# Minibinder mutations against a Mucisphaera calidilacus helix-turn-helix domain protein

Target, the helix-turn-helix domain protein of Mucisphaera calidilacus: MSLAQWASGVTMSAADGRERFPVPRQIVTELDLNEFLAVAEDLTTRRHLNANLRRYLSTISILIVEYQQREGYLSKHTATGVEALKLLKQSNHLTQQDLAEILQTSRSNVGRILTQKGRITADHARRLADHFQLRADLFLE

Starting minibinder: SEAAARRRRLFAFFLGYFGAEEIRELYREFLRENGLDPDSVEFSEDLFEEFTQFLFRKYLERNGLIN

Here is the predicted structure of the unmutated complex.
């Protein structure tokens, strides 16, 4: 691989001919992340990948995960009650006011819980369990 | 957009949790579950949003968080 090829990307064989993909590099910015995520989204949804593309996908996946672990709170050590609550809030498109109504508490207290400045009580956990049809112990430390 | 940013963060998390190979298998399962033909389905932001929500459900199931 010449320096010019390194700078301009890499060419890989694909089912439809030759394609150009970004040269693997450490992900430092959100723009870097978005570039490699778009490629990962494409490659994970393709029906067929040859061995070179599988290795390329594996490589960029490692780089994406490394960035997420530095910048994100949803790492492999993330199964806490607050993190589960954040995932439920995000996936159900809930506001803090919606959660306040579910928990029977103030919006301000929901904000404290989500930033780990307040705690999820047993009553909160029961209400979440009833609302989402989950086990209450999920939300307790 | 904010929604797109949240989707990307979730996908990056699931890519790390499941791994690329399992994500590919889960995508095929997602298509079957929704009656979509893998040979004719076209990428869209809405489809991929639905797929990310499917991944979230699978994550919760595997962790015993839903039945």
């Amino acid at each position: 691989m010449s320096l010019a090829q390194w700078a301009s990307g890499v060419t890989m064989s694909a089912a439809d001919g030759r394609e150009r993909f970004p040269v693997p590099r450490q992900i430092v910015t959100e723009l870097d992340l978005n570039e490699f995520l778009a490629v990962a989204e494409d490659l994970t949804t393709r029906r067929h990948l040859n061995a070179n593309l599988r290795r390329y996908l594996s490589t960029i996946s490692i780089l994406i995960v490394e960035y997420q672990q530095r910048e994100g709170y949803l790492s492999k050590h993330t199964a806490t009650g607050v993190e589960a609550l954040k995932l439920l809030k995000q996936s159900n498109h809930l506001t803090q006011q919606d959660l306040a109504e579910i928990l029977q508490t103030s919006r301000s207290n929901v904000g404290r819980i989500l930033t780990q400045k307040g705690r999820i009580t047993a009553d909160h956990a029961r209400r979440l369990a009833d609302h989402f049809q989950l086990r209450a112990d999920l939300f307790l430390e | 957009s904010e929604a797109a940013a949240r989707r990307r963060r979730l996908f990056a998390f699931f890519l790390g949790y499941f791994g690329a190979e399992e994500i590919r298998e889960l995508y095929r399962e997602f298509l079957r579950e929704n009656g979509l033909d893998p040979d004719s389905v076209e990428f869209s932001e809405d489809l991929f949003e639905e797929f990310t929500q499917f991944l979230f459900r699978k994550y919760l199931e595997r962790n015993g968080l839903i039945n």

All structures and binding effects described here are computed, and none has been measured.

## Leu10→Phe and Ala20→Pro

Predicted affinity rises with Leu10→Phe and Ala20→Pro. In binder helix 1, Leu10 only grazes target Leu87, whereas the larger Phe rests against Leu87 and Ser91. In helix 2, Pro20 keeps alanine's contact with target Leu57 and adds Ser61. Either could help by burying more surface, and the mutant becomes the parent sequence.

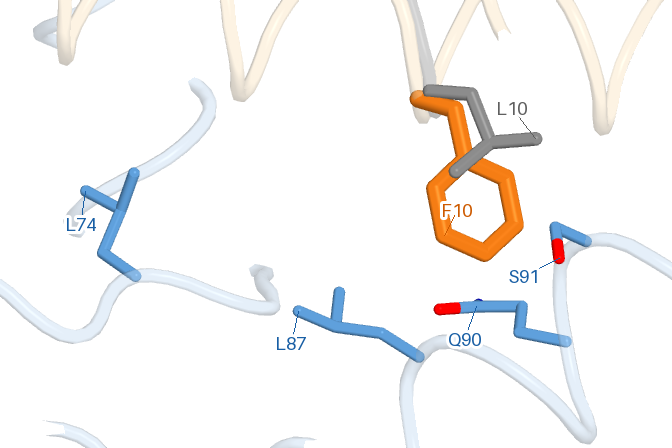
Leu10→Phe near target Leu74, Leu87, Gln90 and Ser91, with the old side chain gray, the new one orange and target residues blue. Throughout, dashed lines are the polar contacts of just the one model drawn; some don't hold up in repeat predictions, and the text doesn't count them.

## Arg9→Ala and Asn67→Gln

Arg9→Ala with Asn67→Gln gives a predicted gain. Arg9, in helix 1, forms a salt bridge with target Glu30 and a backbone hydrogen bond to Gln68. Ala9 gives up both, keeps the contact with target Tyr73 and adds Leu74. At the binder's C-terminus, Gln67 loses asparagine's contact with target Arg135. The binder shifts, perhaps because the small Ala9 lets helix 1 settle differently. Both mutations are carried forward.

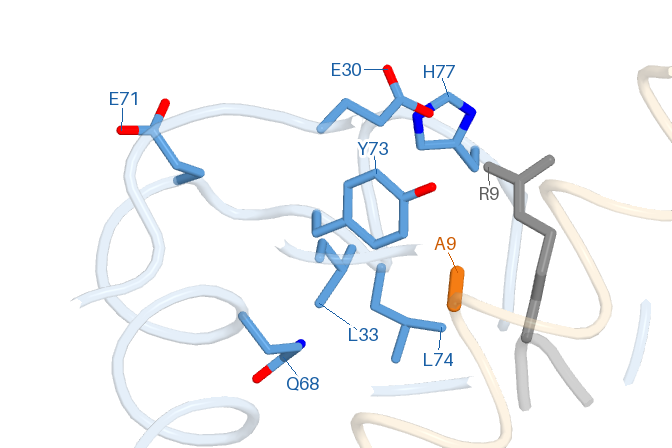
Arg9→Ala among target Glu30, Gln68, Tyr73 and Leu74.

## Arg6→Phe and Phe11→Trp

The mutant with Arg6→Phe and Phe11→Trp ranks far worse than the parent sequence. Position 6 moves from target Thr78 to Lys86 and Gln90. Phe11 lies against target Leu37, Ala40, Glu41 and Thr44, but Trp retains only the last two. The bulkier ring may fit poorly, although either helix 1 mutation could be responsible. Neither is kept.

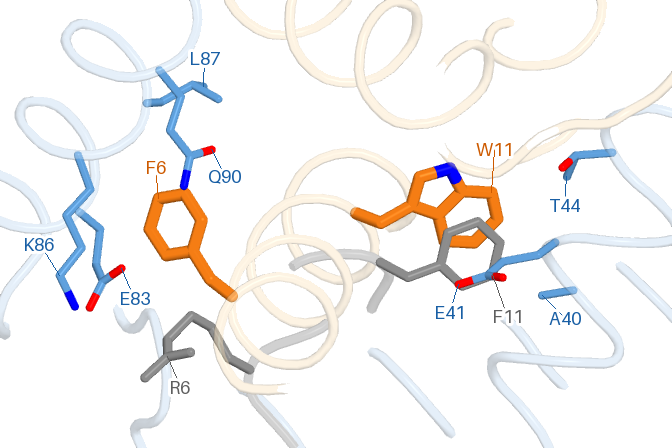
Phe11→Trp and Arg6→Phe, with target Ala40, Glu41, Thr44, Lys86 and Gln90.

## Ala12→Gly

Ala12→Gly alone causes a large predicted loss and is discarded. Ala12 sits against target Gln68, while Gly makes only faint contact with Leu37, Ile64 and Gln68, and the binder changes position. Removing the methyl group probably costs both packing and stability in helix 1, since glycine favors helices much less than alanine does.

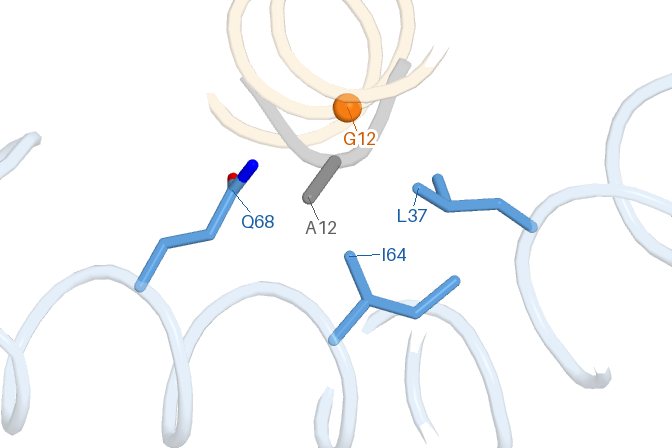
Ala12→Gly beside target Leu37, Ile64 and Gln68.

## Phe10→Leu, Glu21→Leu and Leu65→Ala

Together, Phe10→Leu, Glu21→Leu and Leu65→Ala are predicted to be tolerated. Phe10 now touches target Leu74, Thr78, Thr80 and Glu83, of which Leu reaches only Leu74. In helix 2, Leu21 replaces a salt bridge to target Arg54 with simple packing. In the C-terminal loop, position 65 trades target Leu138 for Leu134. The lost contacts may matter little, or the effects may cancel. The parent sequence stays.

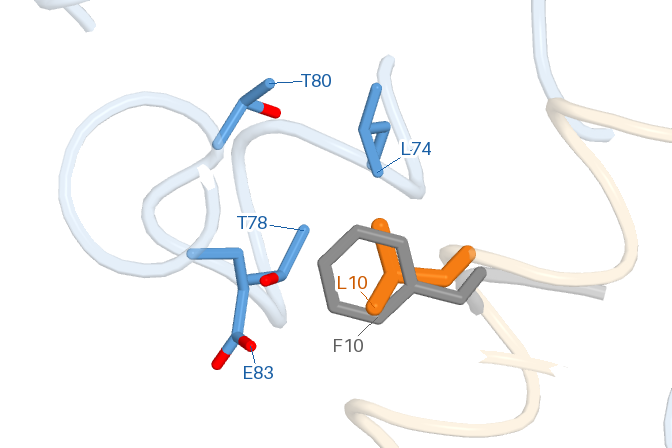
Phe10→Leu with target Leu74, Thr78, Thr80 and Glu83.

## Arg7→Leu and Phe56→Gly

Predicted affinity falls sharply with Arg7→Leu and Phe56→Gly, and the pair is dropped. Arg7 in helix 1 loses its salt bridge to target Glu41, and Phe56 in helix 3 loses its packing against target Glu83 and Ala84. Neither replacement holds a lasting contact, and the binder moves. The missing charge, the missing ring or a glycine-weakened helix could each contribute.

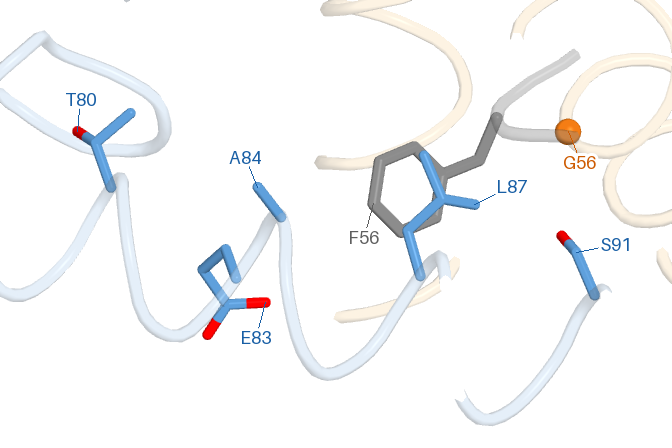
Phe56→Gly near target Glu83, Ala84 and Leu87.

## Ala9→Leu and Leu15→Arg

Combining Ala9→Leu and Leu15→Arg is predicted to be severely damaging. In the parent sequence, which is retained, these helix 1 residues touch the target at Tyr73 and Leu74 (Ala9) and at Ile64 (Leu15). The mutant cannot be placed reliably, so its contacts are unknown. A charge against nonpolar Ile64 is one plausible cause, and crowding at position 9 is another.

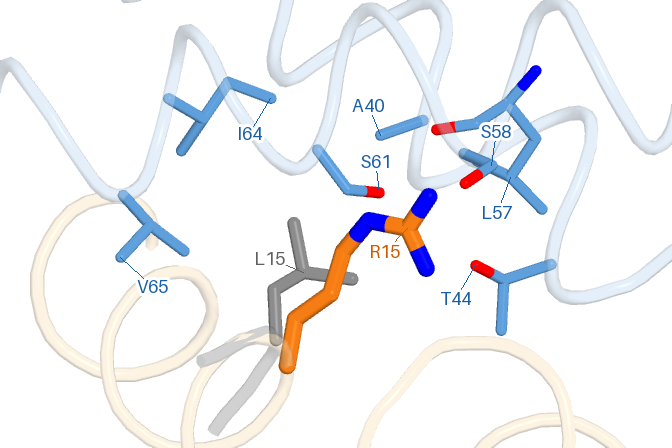
Leu15→Arg, with the mutant laid onto the earlier pose, near target Leu57, Ser61, Ile64 and Val65.

## Leu60→Gln

Leu60→Gln leaves predicted affinity about level and is not adopted. Leu60, in helix 3, contacts target Ala84, whereas Gln hydrogen-bonds to Asn92 and lies against Phe132. The site appears to accept a polar side chain that finds a partner.

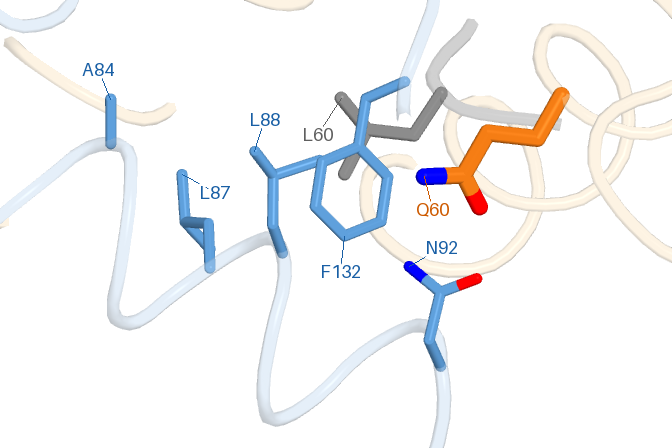
Leu60→Gln with target Ala84, Asn92 and Phe132.

## Arg8→Lys and Phe10→Leu

The Arg8→Lys, Phe10→Leu mutant ranks about the same as the parent sequence, which stays. In helix 1, Lys8 reproduces arginine's hydrogen bond to target Asn34 and its packing on Asn34 and Leu37. Leu10 only brushes target Leu74, Thr78 and Thr80, again suggesting that the ring is dispensable in this background.

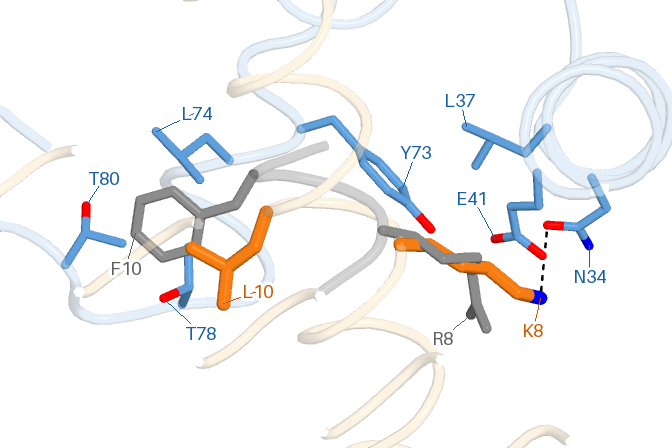
Arg8→Lys and Phe10→Leu near target Asn34, Leu37, Leu74, Thr78 and Thr80.

## Leu65→Tyr

Leu65→Tyr is predicted to be advantageous and enters the parent sequence. This loop residue keeps its contact with target Leu138 and now also lies against Arg135. An aromatic ring can pack along an arginine side chain, which may explain the benefit here.

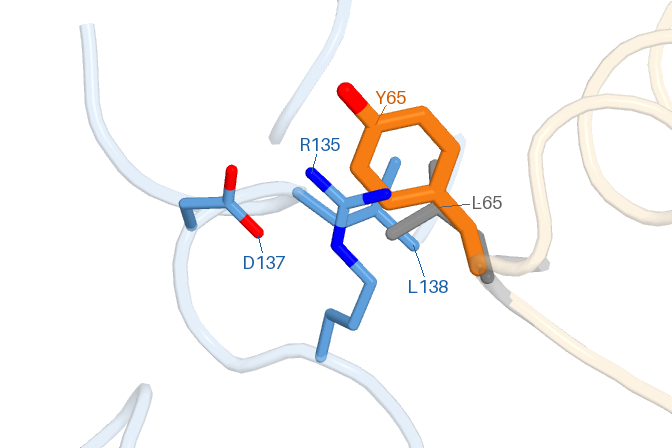
Leu65→Tyr, with the old binder laid onto the new pose, beside target Arg135, Asp137 and Leu138.

## Ala3→Glu

Ala3→Glu makes no appreciable predicted difference and is left out. Near the start of helix 1, neither residue has a persistent target contact, so the added charge probably just faces solvent.

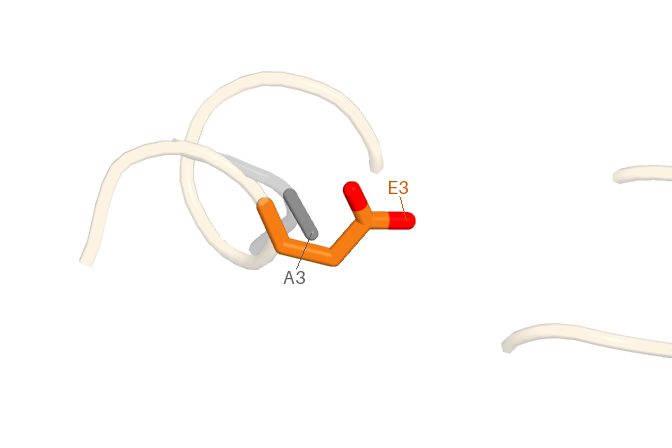
Ala3→Glu, with no target residue close enough to be drawn.

## Arg8→Lys and Ala9→Arg

Pairing Arg8→Lys with Ala9→Arg brings a predicted loss. Lys8 leaves target Asn34, stays on Leu37 and forms a salt bridge with Glu41. Arg9 regains its bridge to target Glu30 but loses Leu74, while binder Arg6 loses its bridge to target Glu83. Since Lys8 is tolerated alongside Leu10, Arg9 is the likelier cause, though it is not tested alone. The parent sequence is unchanged.

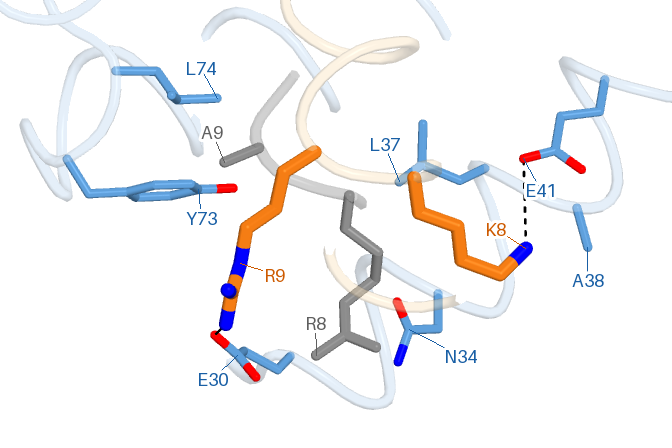
Arg8→Lys and Ala9→Arg with target Glu30, Asn34, Leu37, Glu41, Tyr73 and Leu74.

## Arg6→Leu, Pro38→Ile and Phe48→Met

With Arg6→Leu, Pro38→Ile and Phe48→Met, predicted affinity rises. Leu6 exchanges arginine's contacts with target Thr78 and Glu83, including the salt bridge, for packing on Lys86 and Leu87. In the loop after helix 2, Ile38 rests on target Arg47, which Pro scarcely reaches. Met48 in helix 3 keeps target Glu41 but loses Thr45. Binder Ala3 and Arg28 also gain hydrogen bonds, to target Gln90 and the Arg47 backbone respectively. Added nonpolar packing may explain the result, and all three mutations are carried forward.

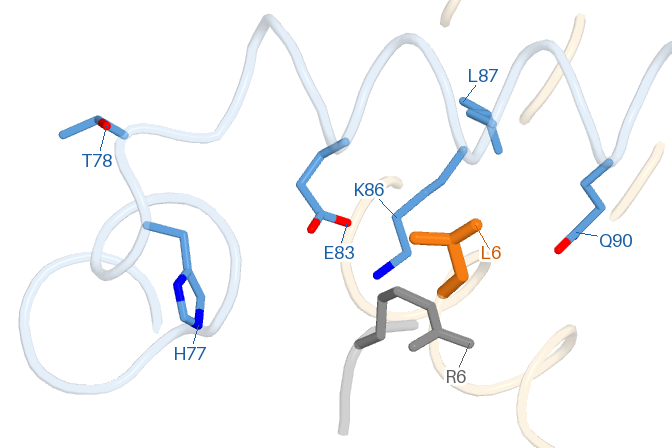
Arg6→Leu among target Thr78, Glu83, Lys86 and Leu87.

## Tyr27→His, Arg28→Asp and Tyr65→Glu

A large predicted loss follows Tyr27→His, Arg28→Asp and Tyr65→Glu, so none is kept. In helix 2, His27 preserves the contact with target Thr45, but Asp28 loses the hydrogen bond to the target Arg47 backbone. Glu65 loses tyrosine's packing on target Arg135, Asp137 and Leu138 and its backbone hydrogen bond with Arg135. Binder Gln67 also lets go of target Gln133. Repulsion from Asp137 may help detach the tail, but its share of the loss is unknown.

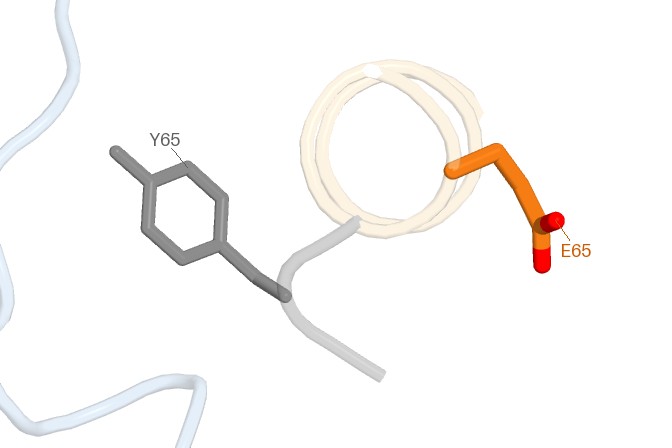
Tyr65→Glu, with the old binder laid onto the new pose and no target residue close enough to be drawn.

## Leu6→Ser and Gly16→Leu

Leu6→Ser with Gly16→Leu ranks much worse, and the parent sequence stands. The small, polar Ser6 gives up leucine's packing on target Lys86 and Leu87. Further along helix 1, Gly16 only skims target Val65, whereas Leu presses against Val65 and Leu74. Lost packing at position 6, crowding at 16, or both could account for this.

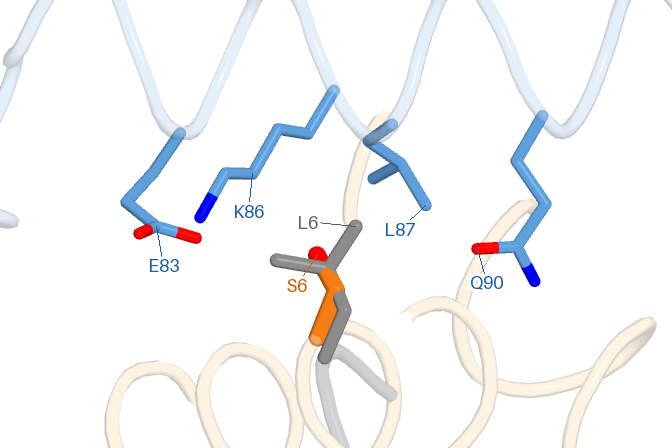
Leu6→Ser near target Glu83, Lys86, Leu87 and Gln90.

## Tyr65→Leu

The reversion Tyr65→Leu is predicted to be tolerated, but is not adopted. Leu keeps the backbone hydrogen bond with target Arg135 and the packing on Arg135 and Leu138, losing only Asp137. Because Leu now reaches Arg135 too, tyrosine's earlier advantage may depend on the rest of the binder.

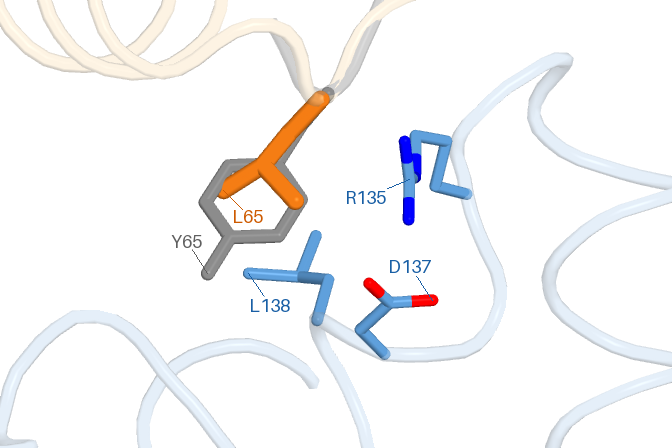
Tyr65→Leu beside target Arg135, Asp137 and Leu138.

## Final design

The best design carries Arg6→Leu, Arg9→Ala, Leu10→Phe, Ala20→Pro, Pro38→Ile, Phe48→Met, Leu65→Tyr and Asn67→Gln. It ranks far better than the start, and its interface is predicted with confidence.

Final sequence: SEAAALRRAFFAFFLGYFGPEEIRELYREFLRENGLDIDSVEFSEDLMEEFTQFLFRKYLERNGYIQ

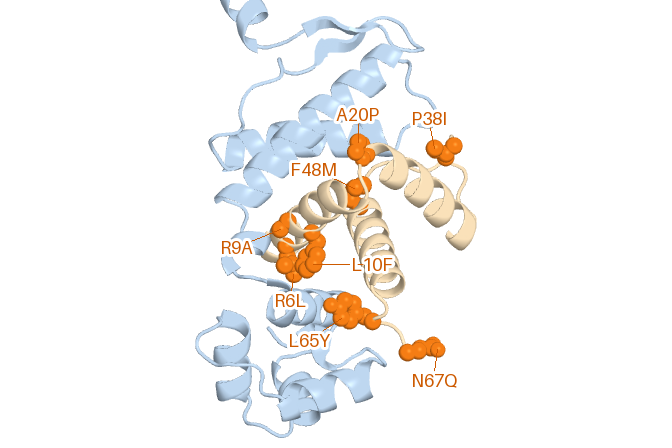
The whole final complex, with the target pale blue, the binder pale orange and side chains that differ from the start as orange spheres.

## What the predictions favor

The predictions favor a largely nonpolar face on binder helix 1: Leu6 on target Lys86 and Leu87, Phe11 on Leu37 and Glu41, and Leu15 on Ser61 and Ile64. Alanine suits positions 9 and 12, and position 10 accepts Phe or Leu. Beside this face, binder Arg7 pairs with target Glu41.

In helix 2 and the following loop, Pro20 covers target Leu57 and Ser61. Binder Arg24, never mutated, hydrogen-bonds to the target backbone at Leu43, Arg46 and Arg47, and binder Arg28, Ile38 and Asp39 converge on Arg47. In helix 3, Phe56 covers target Ala84, Leu87 and Leu88. Position 65 suits Tyr or Leu against target Arg135 and Leu138.

The clearest thing to avoid is Gly12, the only mutation predicted to be damaging by itself. Phe or Ser at 6, Leu7, Leu or Arg at 9, Trp11, Arg15, Leu16, His27, Asp28, Gly56 and Glu65 also warrant caution, though each is tried only in combination. A salt bridge is no guarantee of benefit, since two of the predicted gains give one up.